Changes to a nanobody modelled against a cyclase from a Chloroflexota bacterium

Target cyclase: MVKVIVQHRVIDYDRWLPVFTDHESVRRRHGAIGHSISREIADRNSVVIVNEFATVDGARAFSQDPSLPAAMAAGGVDGVPHVWIADDAETRTY

Starting nanobody, with both chains numbered sequentially and no antibody scheme applied: QVQLQESGGGLVQAGGSLRLSCAGSGRMSDFKWTAWFRQAPGKEREFVSSIQNEEGTPVYRDSVKGRFTIARDNAANAVYLQMNSLKPEDTAVYYCAAGDDFFSFAYWGQGTQVTVSS

Predicted structure:
Amino acid sequence: MVKVIVQHRVIDYDRWLPVFTDHESVRRRHGAIGHSISREIADRNSVVIVNEFATVDGARAFSQDPSLPAAMAAGGVDGVPHVWIADDAETRTY
Amino acid sequence: QVQLQESGGGLVQAGGSLRLSCAGSGRMSDFKWTAWFRQAPGKEREFVSSIQNEEGTPVYRDSVKGRFTIARDNAANAVYLQMNSLKPEDTAVYYCAAGDDFFSFAYWGQGTQVTVSS
Repeated sequence: MVKVIVQHRVIDYDRWLPVFTDHESVRRRHGAIGHSISREIADRNSVVIVNEFATVDGARAFSQDPSLPAAMAAGGVDGVPHVWIADDAETRTY
Repeated sequence: QVQLQESGGGLVQAGGSLRLSCAGSGRMSDFKWTAWFRQAPGKEREFVSSIQNEEGTPVYRDSVKGRFTIARDNAANAVYLQMNSLKPEDTAVYYCAAGDDFFSFAYWGQGTQVTVSS
């Protein structure tokens, strides 16, 4: 499993969320199989998204999709995203 | 190593216009994206506009749509930001960025100051 982890600020979370949701077909086209959204405790407009992809090639293709700039602008992304693309090394539940 | 240099900043009255340019030491068309960001004092750097270098498709932040135009000129090896109907809230340092991955621009300029007085 490959994770694309994104952190960015948004102007308004409630406006951002529908845009993120509507962009799901693009993520799935590149092999996304799920996601989680977290909001920073100290800054509720700082959002951390963990996307799960089947392959590294799919994750990279998503990061280069031509629809991303428009989606980020429409969702009110208010800064430079911070992104990590990583393989799962370990998952454990306590 | 690509170096990006912005130019065209300055002081302008509200309602006025400026044209920013971004030029690189390498071929600008070698990157998938060129984008403009801006940073006002005490604020985070924010997206302004981008252009997809192959097809020339522009994208704009909502607050600048209809006022700003991004364009590329491959013969001049430059990307421009035409800024019309400027407002005091457009005051910022404007940065040019380039890369192949929209989430992570690899190359950044040093910035050019735009100041809009009322």

All structures and outcomes here are computed predictions, untested by experiment.

Mutant 1. The binder's CDR3 was changed from S to R at position 104, where the serine had no lasting contact with the target. With this change, binding would probably be improved, and the mutant became the incumbent. R104 lay against target V83 and hydrogen-bonded to its backbone, while binder W33 lost contact with target P66. The longer side chain presumably reached a strand that serine could not.

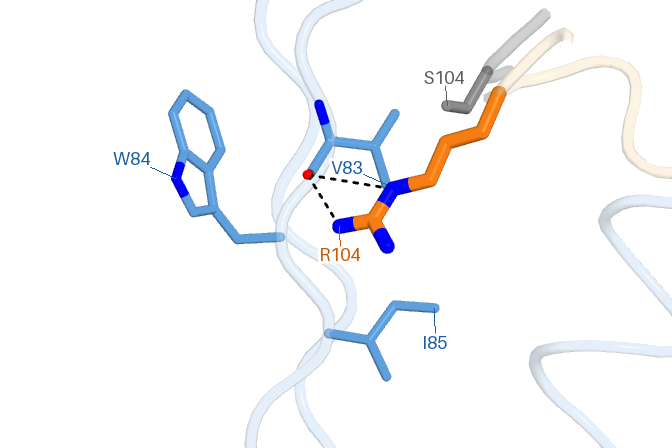
S to R at position 104 beside target V83, W84 and I85, with the old side chain gray, the new one orange and target residues blue. Dashes in these pictures mark polar contacts in a single prediction; the description keeps to bonds found in a majority of the models.

Mutant 2. The change was D to S at position 101, a CDR3 residue hydrogen-bonded to target S63. This mutant was dropped, with much poorer predicted binding. S101 only grazed S63, although binder F103 gained a contact with target V6. Serine was probably too short to maintain the hydrogen bond.

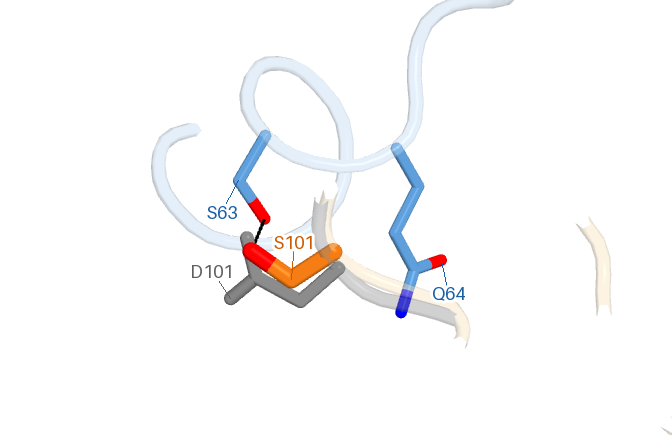
D to S at position 101, with target S63 and Q64.

Mutant 3. Two changes were combined: S to R at position 50 in CDR2, and F to Y at position 103 in CDR3. S50 had just brushed target P69, while F103 sat among target F62, S63, L68, M72, P81 and V83. The modelled grip was greatly loosened, and the binder could not be placed reliably. Either a bulky charge near P69 or a hydroxyl in a largely nonpolar pocket might have been responsible.

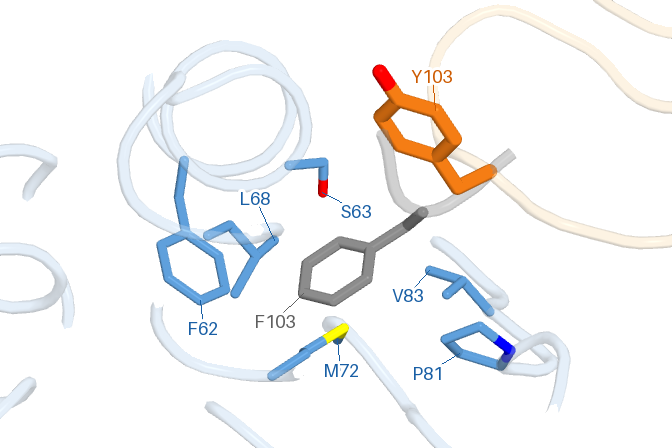
F to Y at position 103, with target F62, S63, L68, M72, P81 and V83.

Mutant 4. CDR1 was changed from W to K at position 33, where the indole rested on target Q64, D65 and P69. The predicted interaction lost much strength against the incumbent, and no dependable pose emerged. A flexible, charged lysine was probably a poor substitute for a flat ring against this surface.

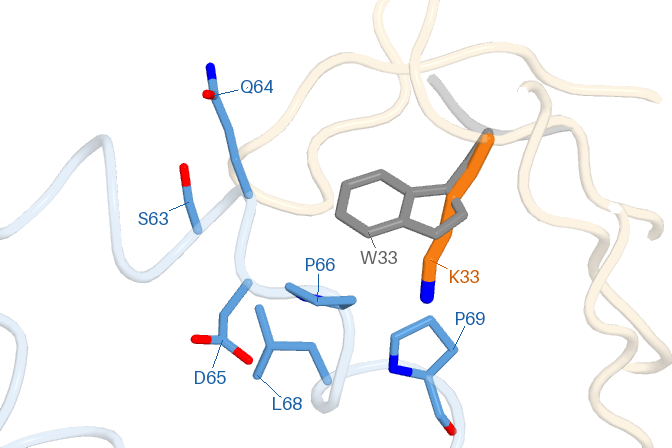
W to K at position 33, laid onto the earlier design's pose, with target Q64, D65, P66 and P69.

Mutant 5. The change was S to E at position 50, on the edge of contact with target P69. Binding would probably be severely compromised by it. The binder's placement became uncertain, perhaps because a carboxylate beside the nonpolar proline ring would shed water without gaining a partner.

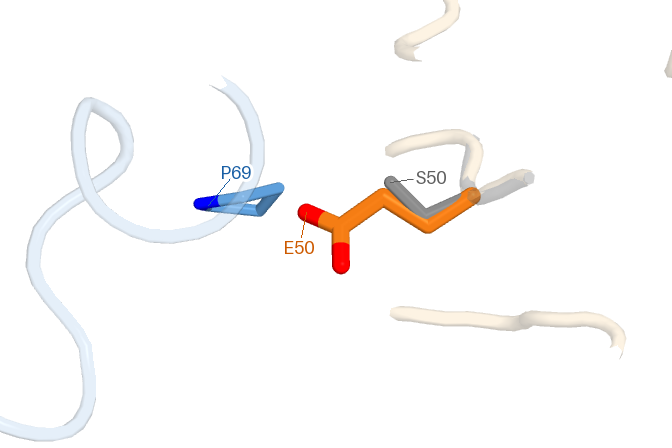
S to E at position 50, laid onto the earlier design's pose, with target P69.

Mutant 6. This mutant paired D to N at position 101 with F to H at position 103. D101 had hydrogen-bonded to target S63, and F103 had occupied the pocket around target L68 and M72. It was discarded as a far poorer predicted binder, with no trustworthy pose. Removing the charge might have weakened the hydrogen bond, and histidine might have been too polar for the pocket, but the two effects could not be separated.

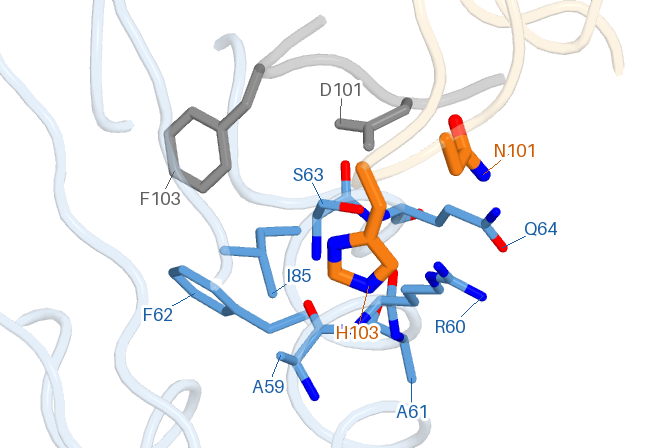
D to N at position 101 and F to H at position 103, laid onto the earlier design's pose, with target residues including F62, S63 and Q64.

Mutant 7. The binder was altered from R to Y at position 104, replacing the arginine that touched target V83 and bonded to its backbone. Its predicted hold was sharply weakened, and its position on the target was unresolved. A rigid ring probably could not reproduce the arginine's approach to the strand, and may have crowded it.

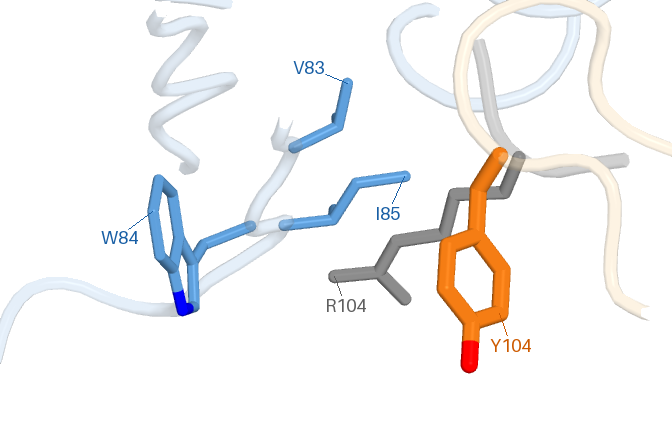
R to Y at position 104, with target V83, W84 and I85.

Mutant 8. CDR3 was changed from D to E at position 100, which had only skirted target S63 and Q64. The computed interaction was far weaker than the incumbent's. E100 still grazed Q64. Binder W33 traded Q64 for P66 on the target, and binder D101 gained a hydrogen bond to Q64. These small shifts did not explain so large a loss.

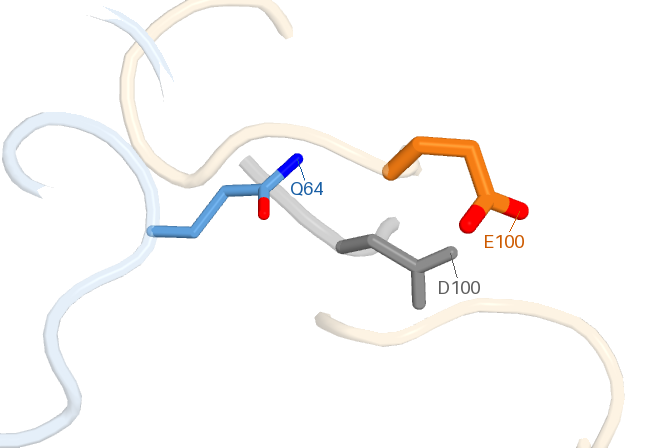
D to E at position 100, with target Q64.

Mutant 9. The same aspartate, at the fringe of target S63 and Q64, was changed from D to Y at position 100. Binding would probably be compromised here too, though less severely. Y100 made only glancing contact with Q64, while binder W33 reached target P66 and binder D101 made added contacts with S63 and Q64. The contacts again offered no explanation, but the aspartate may have helped to shape CDR3.

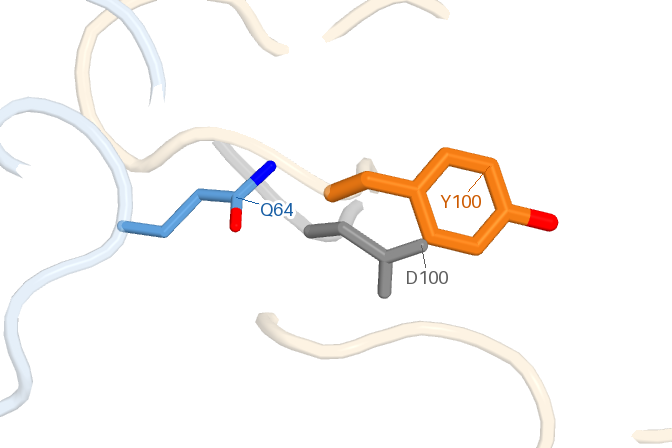
D to Y at position 100, with target Q64.

Mutant 10. The changes were S to N at position 50, which brushed target P69, and R to K at position 104, which bonded to the backbone of target V83. The mutant was set aside for weaker predicted binding. N50 settled against P69 and binder F103 reached target V6, but K104 scarcely met V83. The lost hydrogen bond was a plausible cause, though neither change was tested alone.

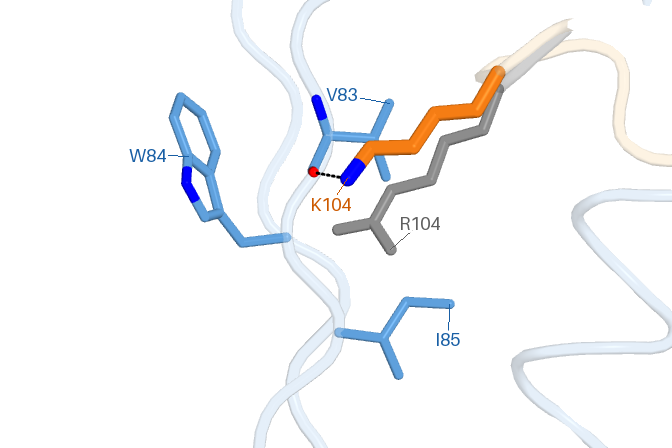
R to K at position 104, with target V83, W84 and I85.

Mutant 11. CDR2 was altered from V to I at position 59, where valine lay against target P69 and A70. The modelled grip slackened greatly, and no reliable pose was found. Isoleucine adds only one carbon, which suggested that the fit against this helix left little spare room.

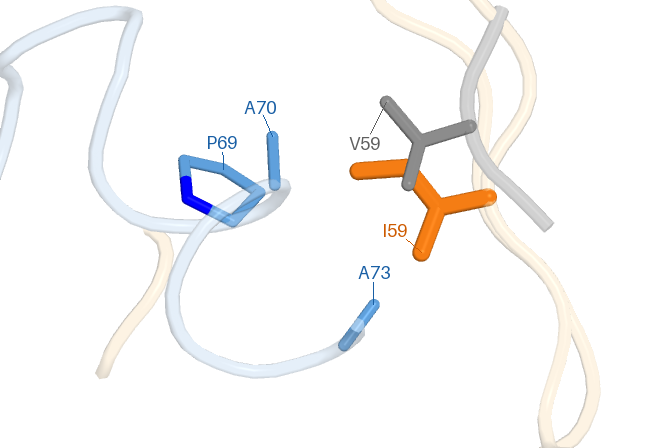
V to I at position 59, with target P69, A70 and A73.

Mutant 12. The change was F to L at position 102 in CDR3. The phenylalanine contacted target L68, P69 and M72, and its backbone hydrogen-bonded to that of target S63. The predicted interaction fell far below the incumbent's, leaving the binding geometry in doubt. Leucine, though hydrophobic, probably could not cover the helix as the flat ring had.

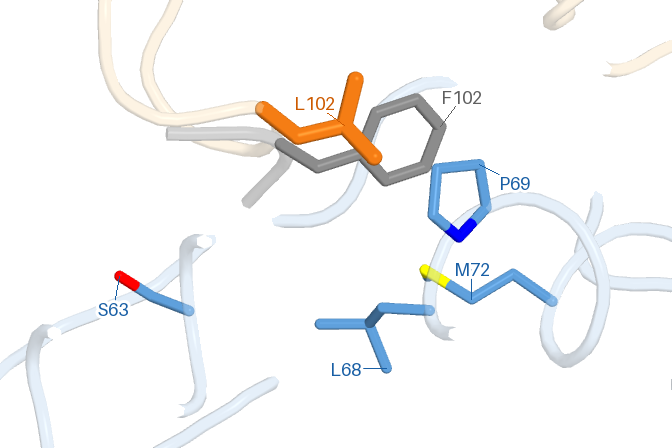
F to L at position 102, with target S63, L68, P69 and M72.

Mutant 13. The serine bordering target P69 was changed from S to D at position 50. Binding would probably be badly impaired, and the binder again had no convincing placement. Since both the short and the long acid fared poorly, charge seemed a likelier obstacle than length.

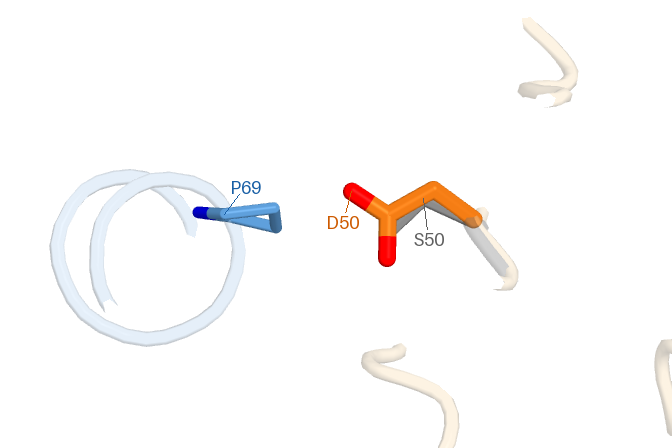
S to D at position 50, laid onto the earlier design's pose, with target P69.

Mutant 14. The change R to A at position 104 removed the side chain that met target V83 and its backbone. This mutant was rejected, with weaker predicted binding. A104 made no persistent contact, although binder F103 gained target V6. The result supported a real contribution from arginine in this incumbent, while the milder loss than with tyrosine suggested that a small residue was easier to accommodate.

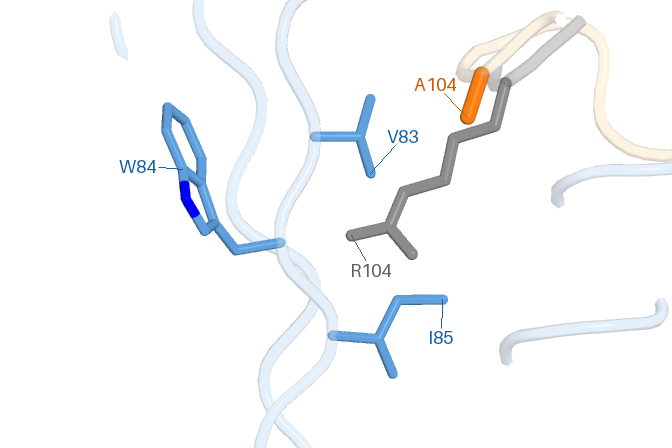
R to A at position 104, with target V83, W84 and I85.

Mutant 15. The binder was altered from F to L at position 103, whose ring contacted target F62, S63, L68, M72, P81 and V83. Its predicted grip was greatly tightened, and the mutant became the incumbent. L103 retained only S63, L68 and M72, so a wider reach was not the reason. The smaller nonpolar side chain may have fitted the pocket with less strain.

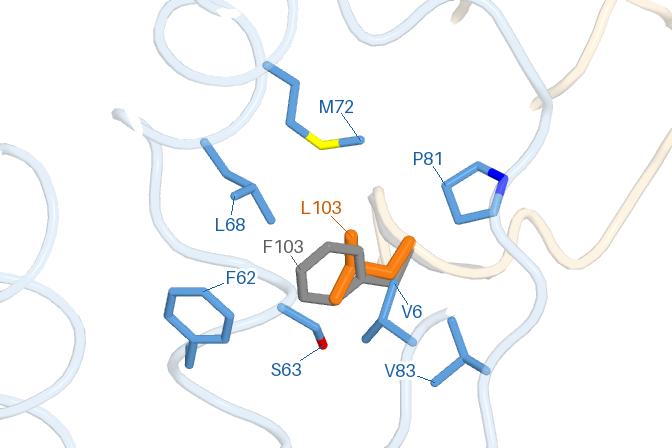
F to L at position 103, with target V6, F62, S63, L68, M72, P81 and V83.

Mutant 16. The changes were W to F at position 33 and R to N at position 104. W33 rested on target Q64, D65 and P69, and R104 now touched target V83 without the hydrogen bond. The modelled interaction gained strength over the incumbent, and both changes were carried forward. F33 kept Q64 and P69, while N104 had no stable contact. Binder Q52 and D100 gained contacts with target P66 and Q64 respectively, and binder K32 lost its bond to the Q64 backbone. A smaller ring may have let the loops settle closer, but neither change could be credited alone.

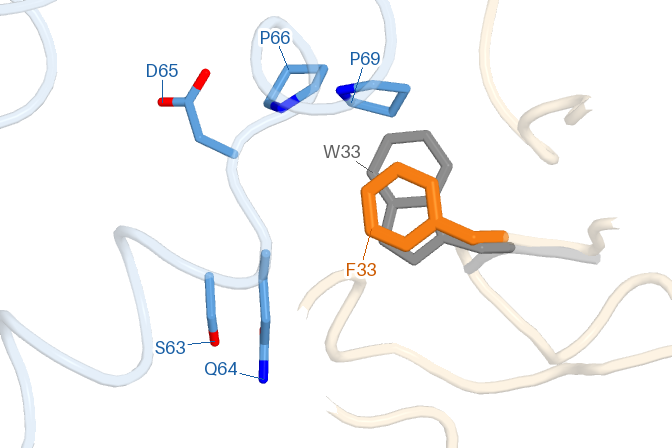
W to F at position 33, with target S63, Q64, D65, P66 and P69.

Mutant 17. This mutant combined D to P at position 100 with L to F at position 103. D100 now lay against target Q64, and L103 against target S63, L68, M72 and P81. With both changes, binding would probably be heavily compromised. P100 only grazed Q64, while F103 spread further to target V6, F62 and V83. Binder D101 gained contacts with S63 and Q64, but binder F102 lost L68. The reversal agreed with the earlier preference for leucine, though proline might also have distorted the loop.

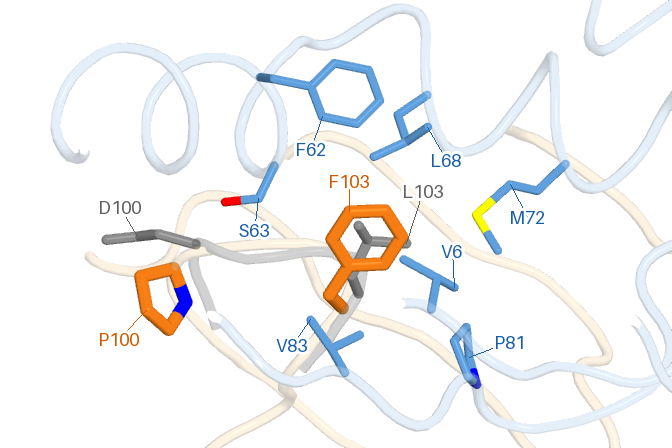
D to P at position 100 and L to F at position 103, with target residues including F62, S63, L68, M72 and V83.

Mutant 18. The change was F to W at position 102, which met target L68, P69 and M72 and shared a backbone hydrogen bond with target S63. The mutant was dropped, its predicted binding being much poorer. W102 preserved all these contacts, while binder L103 gained target V83 and binder D100 lost target Q64. The contacts gave no clear reason, although the larger ring may have nudged CDR3 out of place.

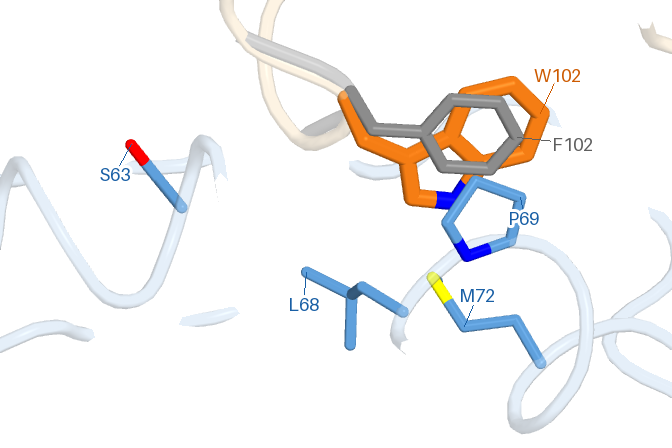
F to W at position 102, with target S63, L68, P69 and M72.

Mutant 19. The binder was altered from L to I at position 103, in the pocket formed by target S63, L68, M72 and P81. Its predicted grip was loosened. I103 kept S63 and M72 and gained V83, but lost L68 and P81. Because the two side chains are isomers, branching near the backbone probably suited the pocket less well.

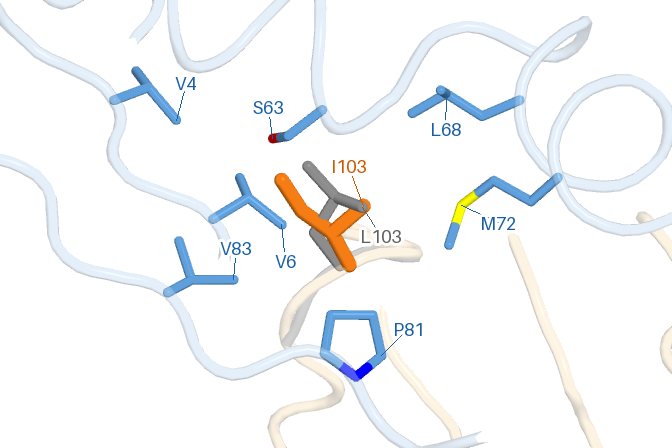
L to I at position 103, with target V4, V6, S63, L68, M72, P81 and V83.

The best design overall was mutant 16, which differed from the start by W to F at position 33, F to L at position 103 and S to N at position 104. It had a confidently modelled interface and was predicted to bind far better than the starting nanobody.

Its sequence: QVQLQESGGGLVQAGGSLRLSCAGSGRMSDFKFTAWFRQAPGKEREFVSSIQNEEGTPVYRDSVKGRFTIARDNAANAVYLQMNSLKPEDTAVYYCAAGDDFLNFAYWGQGTQVTVSS

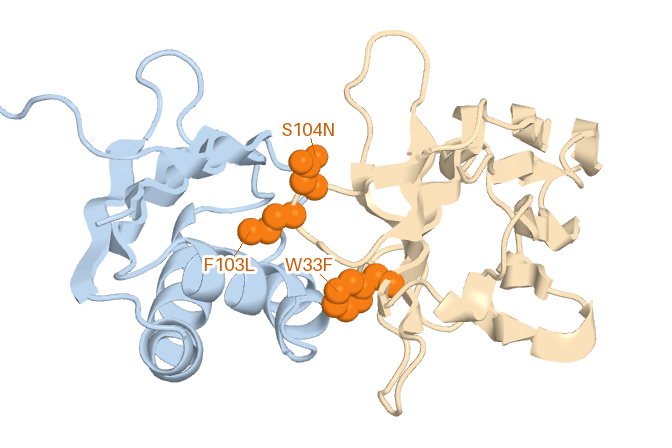
The whole final complex, with the target pale blue, the binder pale orange and the side chains that differ from the start as orange spheres.

The predictions favored a binder whose CDR3 fitted closely against the target surface from S63 to M72. Aspartate at binder position 101 supplied a hydrogen bond to target S63, phenylalanine at 102 covered target L68, P69 and M72, and leucine at 103 occupied the adjoining pocket. Around this core, they favored an aromatic ring at 33 against target Q64 and P69, valine at 59 against target P69 and A70, a small neutral serine at 50, and aspartate at 100. Arginine helped at 104 early on, but the best design managed without a contact there.

The framework also contributed, although its contacts were never varied. Binder F37, R45 and W108 met target V80, and binder D62 formed a salt bridge with target R15. Target D78 made a salt bridge with binder R61 and a backbone hydrogen bond with binder F47, despite the like charge of binder E46 nearby.

The predictions disfavored acids at binder position 50, lysine at 33, extra bulk at 59, serine at 101, a smaller or larger residue at 102, and tyrosine at 104. At 103, leucine outdid both phenylalanine and isoleucine, and polar rings appeared only in paired changes that fared poorly. Throughout, side-chain shape was a better guide to predicted binding than the number of target residues touched.